Q: Which surface of the target does this binder cover?

A: The target is a DUF600 family protein from Pseudomonadota, and the 67-residue minibinder lies across several of its strands and the neighbouring loops. All structures and outcomes here are computed, and none is measured in an experiment.

Q: Here is the target sequence: MSENLELMGNIARAIVNSGKMQGVEWVEISIVVTVDESGEASEIFGYAYDEKGNYTAVAPKLREIEQPVAAYREWLRQDGDKGFRKILFQFNRVSRKVNADFEYENLGRWQVTPKNVDDIIEQLRPNLGE

And here is the starting binder: MEDKLLKRYYLKDENGKKYILELWRNADGESEQYKFIVGDKIVYESENIDELLEAYPKLKLEKEEVF

Predicted structure:
């Protein structure tokens, strides 16, 4: 369990250290990372939420998140996991709580479209407060 | 160095609702970001817009600006 938290912590640190997050007011963030079958990240998007509930569409650059996500995916695979195709990673920078949810088959999960974008923004809103 | 707007696409769906898609070069000069805008709000930002556009192929381009 501590290795699980360490690997998730590496993802959270990559988020906090990203230049894309500078100047953005946020308490919580959700990112969705899509990977190919080899575990290489191919797409990332996300939403940062401030303490008033306002959102900003923002995420780290793909190259900033790829290594910690790949490391986490490989660690899960060592224990028999077949390797996620998408990961929803959520982080609260005040409580320091993290959450991860995995998708293995439905590549449309969490996909943003012009029609659903308002719904996705609310669906992805974390609840990781103390 | 500053983020630089490269292109702006004005899009419309089958119901007449309007959207703006912008392509920006990030301040690092080596990467680009798409911003998908509804009204005055950026509602999606990613280096890759293919998933969004493939999920809604009925968006029609009305106008393109290059900067």
């Amino acid at each position: 369990m501590s290795e699980n938290l360490e690997l998730m912590g590496n993802i959270a640190r990559a988020i906090v250290n990203s230049g894309k997050m500078q100047g953005v007011e946020w308490v919580e963030i959700s990112i969705v990372v899509t990977v190919d079958e080899s575990g290489e990240a191919s797409e990332i998007f996300g939403y940062a939420y401030d303490e008033k509930g306002n959102y900003t569409a923002v995420a780290p650059k793909l190259r900033e998140i790829e290594q910690p996500v790949a490391a986490y995916r490989e660690w899960l695979r060592q224990d028999g996991d077949k390797g996620f195709r998408k990961i929803l990673f959520q982080f609260n920078r005040v409580s320091r709580k993290v959450n991860a949810d995995f998708e293995y088959e439905n590549l449309g999960r969490w996909q943003v479209t012009p029609k659903n974008v308002d719904d996705i923004i609310e669906q992805l809103r974390p609840n990781l407060g103390e | 160095m500053e983020d630089k707007l490269l292109k702006r696409y004005y899009l419309k769906d089958e119901n007449g609702k309007k959207y703006i898609l912008e392509l920006w070069r990030n301040a690092d000069g080596e990467s680009e970001q798409y911003k998908f805008i509804v009204g005055d709000k950026i509602v999606y930002e990613s280096e890759n817009i293919d998933e969004l556009l493939e999920a809604y192929p009925k968006l029609k381009l009305e106008k393109e600006e290059v900067f």

Each step changes a binder residue in the parent, the best design so far. Would Glu51Asp leave the binder binding any differently?

A: No, essentially no differently, as predicted. In the binder's helix, Glu51 forms a salt bridge with target Lys86 but also presses against the like-charged Glu43. The shorter aspartate gives up both, which may offset each other, and keeps a backbone hydrogen bond to target Gln111. Glu51 stays.

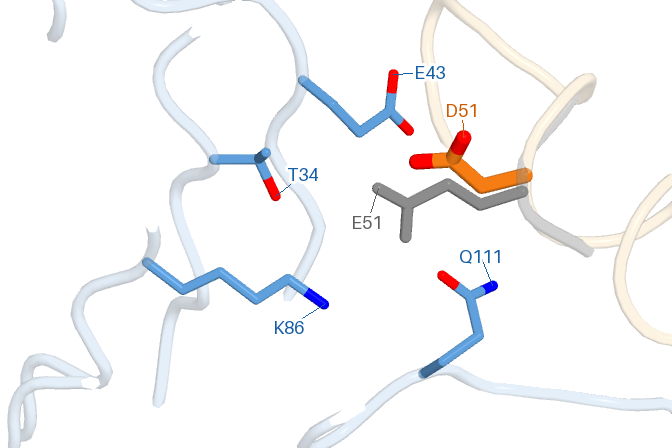
Glu51Asp, with the old side chain in gray, the new one in orange, and target Thr34, Glu43, Lys86 and Gln111 in blue. The close-ups each come from a single predicted structure, whose polar contacts are dashed; the description keeps to bonds found in a majority of the models.

Q: Can Leu52Tyr be regarded as beneficial for engaging the target?

A: No, it is predicted to be inconsequential. Leu52, also in the helix, rests on target loop residues Val112 and Pro114. Tyrosine reaches Thr113 as well, but contacts elsewhere disappear, including Glu51's salt bridge, perhaps cancelling any gain. The parent keeps leucine.

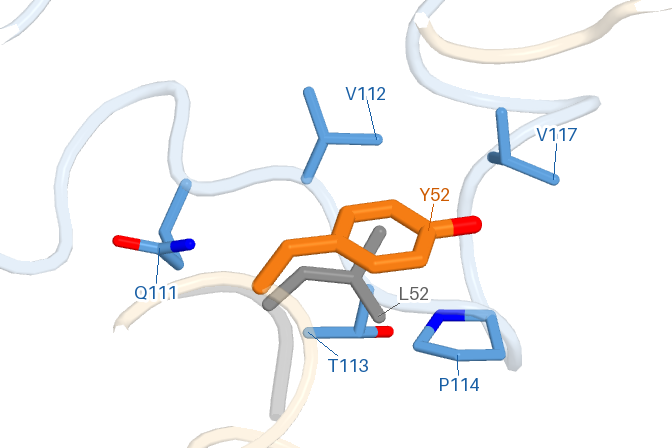
Leu52Tyr beside target Val112, Thr113 and Pro114.

Q: Does binding get worse or better with Glu47Asp?

A: Worse, the predictions say. From a binder loop, Glu47 hydrogen-bonds to the backbone of target Leu62. Aspartate has the same charge but only grazes Leu62 and Ile44, which suggests that reach matters.

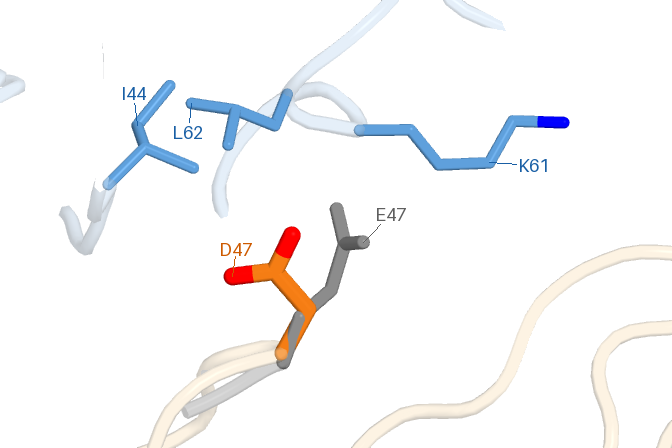
Glu47Asp with target Ile44, Lys61 and Leu62.

Q: Is Ile42Gly likely to strengthen binding?

A: No, it is expected to weaken it. Ile42, in the binder's fourth strand, only brushes target Tyr55 and Ala57. Yet with glycine the binder shifts, and although new contacts form, its Lys41 loses a hydrogen bond to the Tyr55 backbone and its Tyr19 leaves target Pro114. Flexible glycine may loosen the strand.

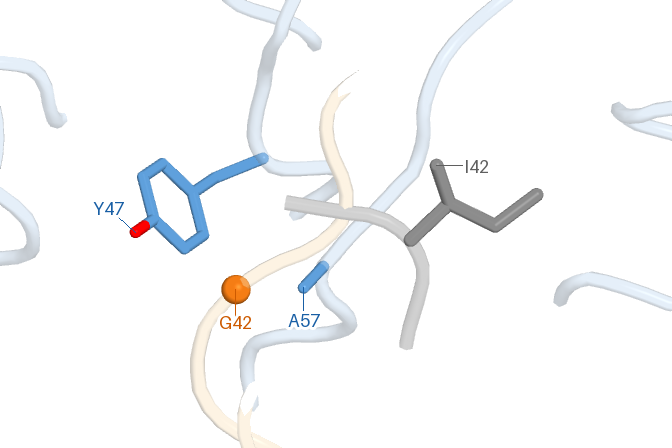
Ile42Gly near target Tyr47 and Ala57, with the old binder laid onto the new pose.

Q: Is Ile42Met an improvement or a regression over the parent?

A: Neither; its predicted binding is on par. Methionine settles against target Ala57 to no evident benefit. A substantial side chain of either shape may be enough to support the strand, and Ile42 is retained.

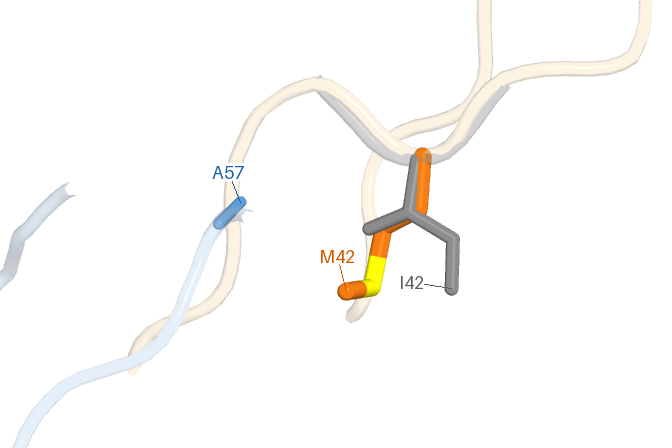
Ile42Met next to target Ala57.

Q: Would Glu47Val make the binder bind any differently?

A: Yes, more weakly in the model. Valine's side chain cannot hydrogen-bond to target Leu62 and merely skims Ser42. Binder Glu51 also loses its salt bridge. As with aspartate, the missing bond to Leu62 is a plausible cause.

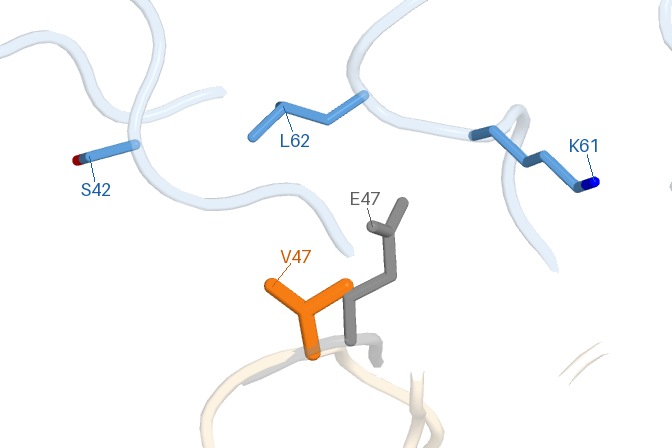
Glu47Val with target Ser42, Lys61 and Leu62.

Q: Can Val43Leu be considered beneficial?

A: No, it is predicted to be detrimental. This fourth-strand position keeps its backbone hydrogen bond to target Tyr47 and its contact with Val117. Leucine also meets target Tyr55, but binder Lys41 loses its bond to that residue's backbone. The extra bulk may disturb how the strands fit together.

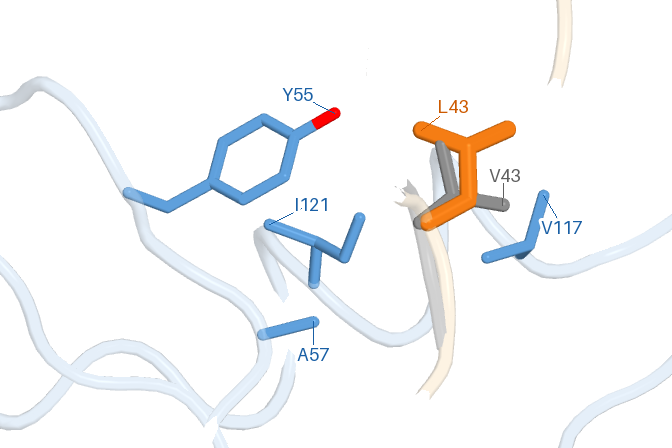
Val43Leu among target Tyr55, Ala57, Val117 and Ile121.

Q: Is binding worse or better with Leu59Met?

A: Most likely neither, according to the model. Leu59 sits in a binder loop, just within reach of target Pro114, and methionine makes no lasting contact with the target. The position seems peripheral, and the parent stands.

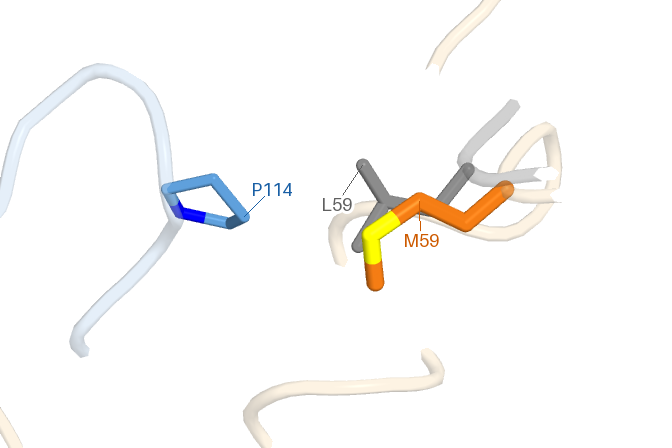
Leu59Met near target Pro114.

Q: Is Ser46Lys likely to tighten binding?

A: No, predicted binding is far weaker. Ser46, in the fourth strand, hydrogen-bonds to the backbone of target Ile44. With lysine the binder cannot be placed reliably, so there are no new contacts to read. A long, charged side chain probably does not fit where serine does.

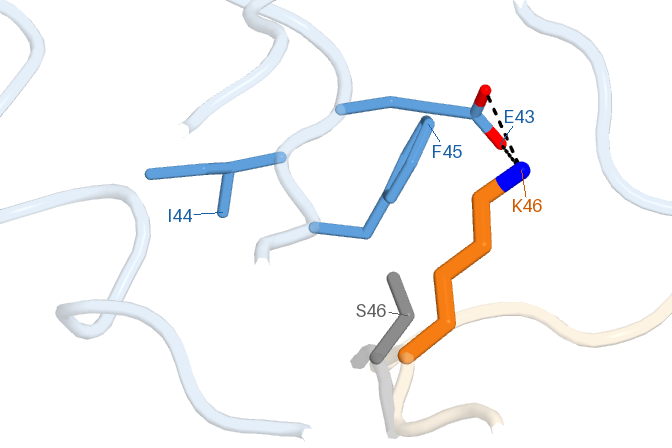
Ser46Lys with target Glu43, Ile44 and Phe45.

Q: In terms of binding, is Asn26Leu an improvement or a regression?

A: A predicted improvement, and it becomes the parent. Both residues at this binder loop position make only glancing contact with target Lys20 and Lys61. Elsewhere, binder Gln33 gains a hydrogen bond to Lys20 and binder Leu52 reaches Thr113, while other hydrogen bonds are lost. These contacts do not clearly explain the gain.

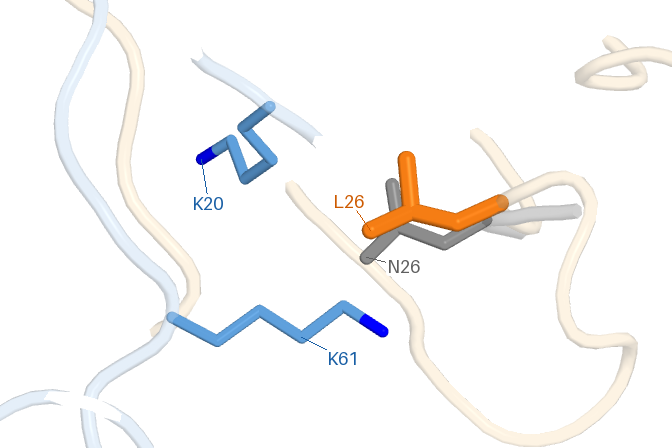
Asn26Leu near target Lys20 and Lys61.

Q: Would Leu52Ile bind any differently from this parent?

A: Yes, more weakly, by prediction. Both side chains lie against target Val112 and Thr113, so the contacts offer little explanation. Isoleucine branches next to the backbone, unlike leucine or the tyrosine tolerated earlier, and may suit the binder's helix less well.

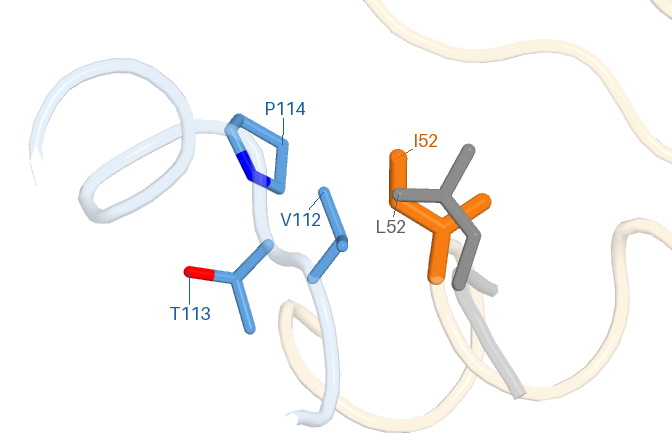
Leu52Ile beside target Val112, Thr113 and Pro114.

Q: Can Tyr56Phe be regarded as helpful for engaging the target?

A: Yes, it is predicted to be beneficial, and it is carried forward. In a binder loop, Tyr56 leans on target Pro114 and Lys115. Without the hydroxyl, the ring lies against Val112, Thr113 and Pro114, a largely nonpolar patch that plausibly prefers phenylalanine. Binder Lys17 also gains a salt bridge to target Asp118, and binder Glu51 a hydrogen bond to Thr34, though binder Tyr19 and Phe36 leave Pro114.

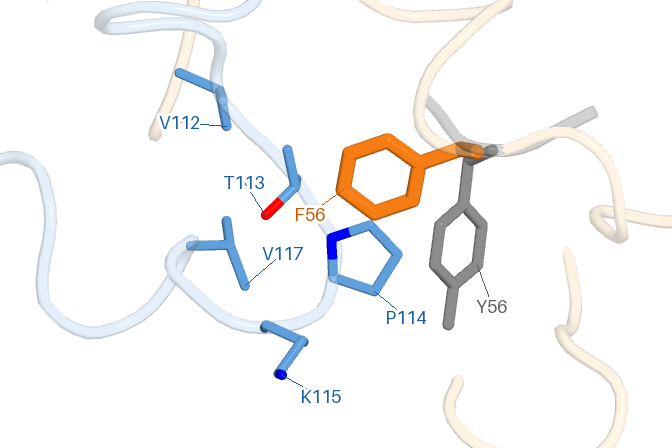
Tyr56Phe with target Val112, Thr113, Pro114, Lys115 and Val117.

Q: Does binding get worse or better with Ala55Gly?

A: Better, in the model, so the change joins the parent. Ala55, in the binder's helix, sits against target Gln111 and Thr113, whereas glycine only skims that loop. Binder Glu51 moves its packing from target Glu43 to Gln111. Glycine usually destabilizes helices, but removing the methyl group may let this one settle more comfortably; the contacts leave that uncertain.

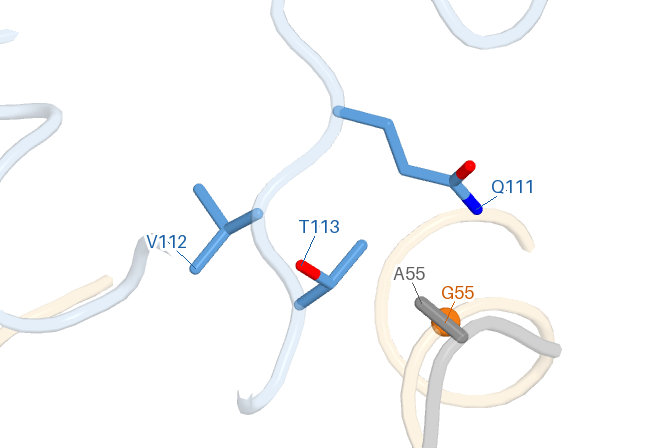
Ala55Gly beside target Gln111, Val112 and Thr113.

Q: Is Tyr44Glu likely to strengthen binding?

A: No, it is expected to weaken it greatly. From the fourth strand, Tyr44 nestles against target Phe45 and Val112, and the glutamate variant has no dependable position on the target. Replacing an aromatic ring with a negative charge, on a hydrophobic patch near target Glu43, is the likely trouble.

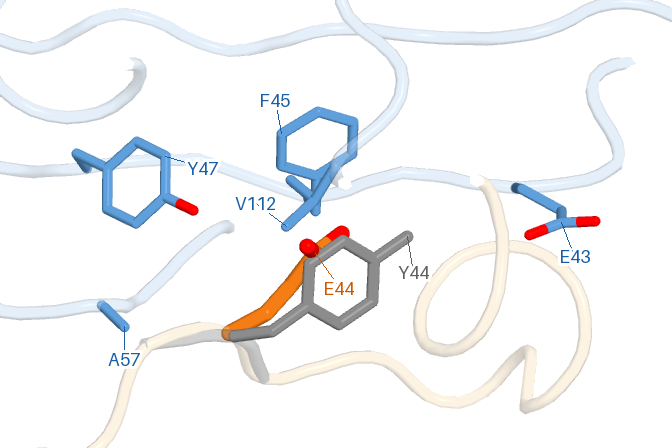
Tyr44Glu laid onto the parent's pose, with target Glu43, Phe45, Tyr47, Ala57 and Val112.

Q: Is Glu47Pro an improvement or a regression over the parent?

A: A large regression in predicted binding. Here Glu47 lies along target Lys61 as well as bonding to the Leu62 backbone. Proline does neither and scarcely reaches Ile44, while binder Ile42 loses a backbone hydrogen bond to target Tyr55. Proline's rigid ring may distort the loop on top of removing its contacts.

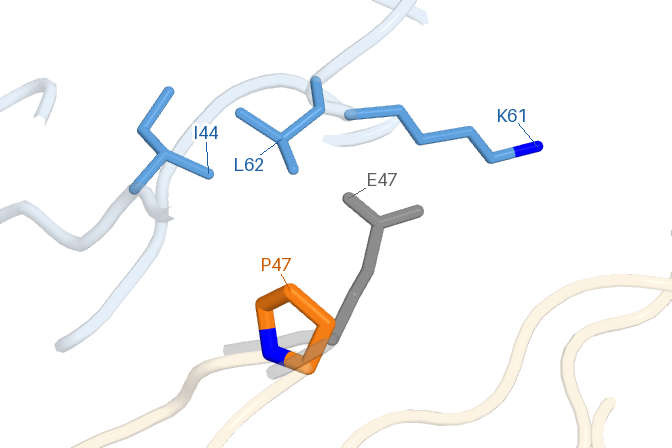
Glu47Pro with target Ile44, Lys61 and Leu62.

Q: Would Glu51Asp, made in the present parent, alter binding?

A: Yes, it is predicted to bind far more weakly. Glu51 now hydrogen-bonds to target Thr34 and, through a backbone bond, to Glu43, besides pairing with Lys86. Aspartate keeps the Gln111 contacts but loses these links, and this time stays near Glu43's negative charge. That may be why a change that is neutral in the starting binder costs so much here.

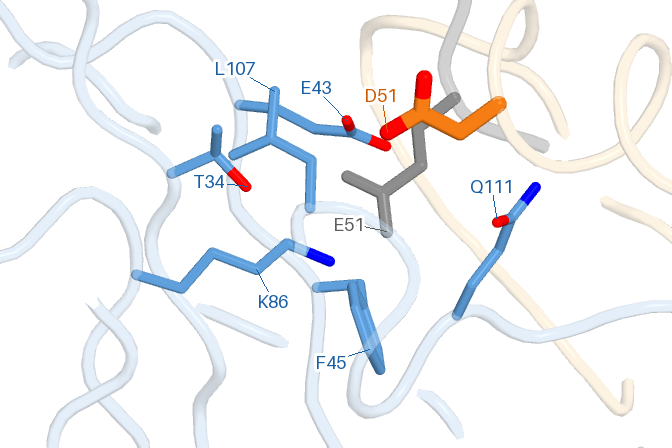
Glu51Asp among target Thr34, Glu43, Lys86 and Gln111.

Q: Which design is best overall?

A: The Asn26Leu/Ala55Gly/Tyr56Phe variant, with a confidently modelled interface and far better predicted binding than the start. Its sequence is: MEDKLLKRYYLKDENGKKYILELWRLADGESEQYKFIVGDKIVYESENIDELLEGFPKLKLEKEEVF

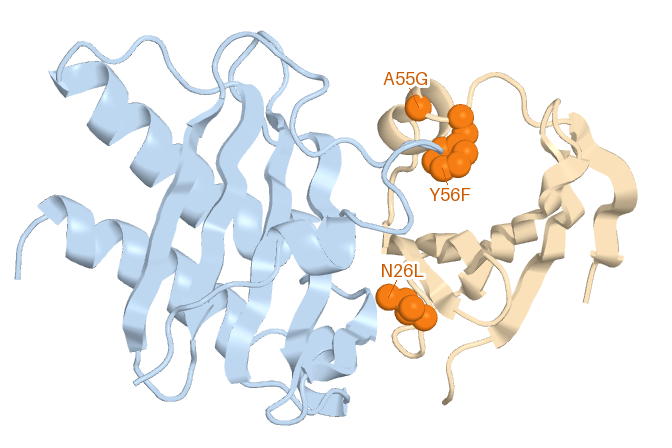
The whole final complex, with the target in pale blue, the binder in pale orange, and Asn26Leu/Ala55Gly/Tyr56Phe as orange spheres.

Q: What does this target want from a binder?

A: The predictions favor a binder strand that hydrogen-bonds to target Ile44, Tyr47 and Tyr55. Along it they prefer isoleucine or methionine at 42, a compact valine at 43, an aromatic ring at 44 against target Phe45 and Val112, and a small, polar serine at 46. Beyond it they favor glutamate's full reach, at 47 for the target's Leu62 backbone and, in the best design, at 51 for its Thr34 and Lys86.

Facing the target loop from Gln111 to Pro114, they favor leucine at 52, glycine at 55 and phenylalanine at 56. Elsewhere, leucine at 26 helps for unclear reasons. They argue against glycine at 42, leucine at 43, glutamate at 44, lysine at 46, isoleucine at 52, and shortening either glutamate in the best design.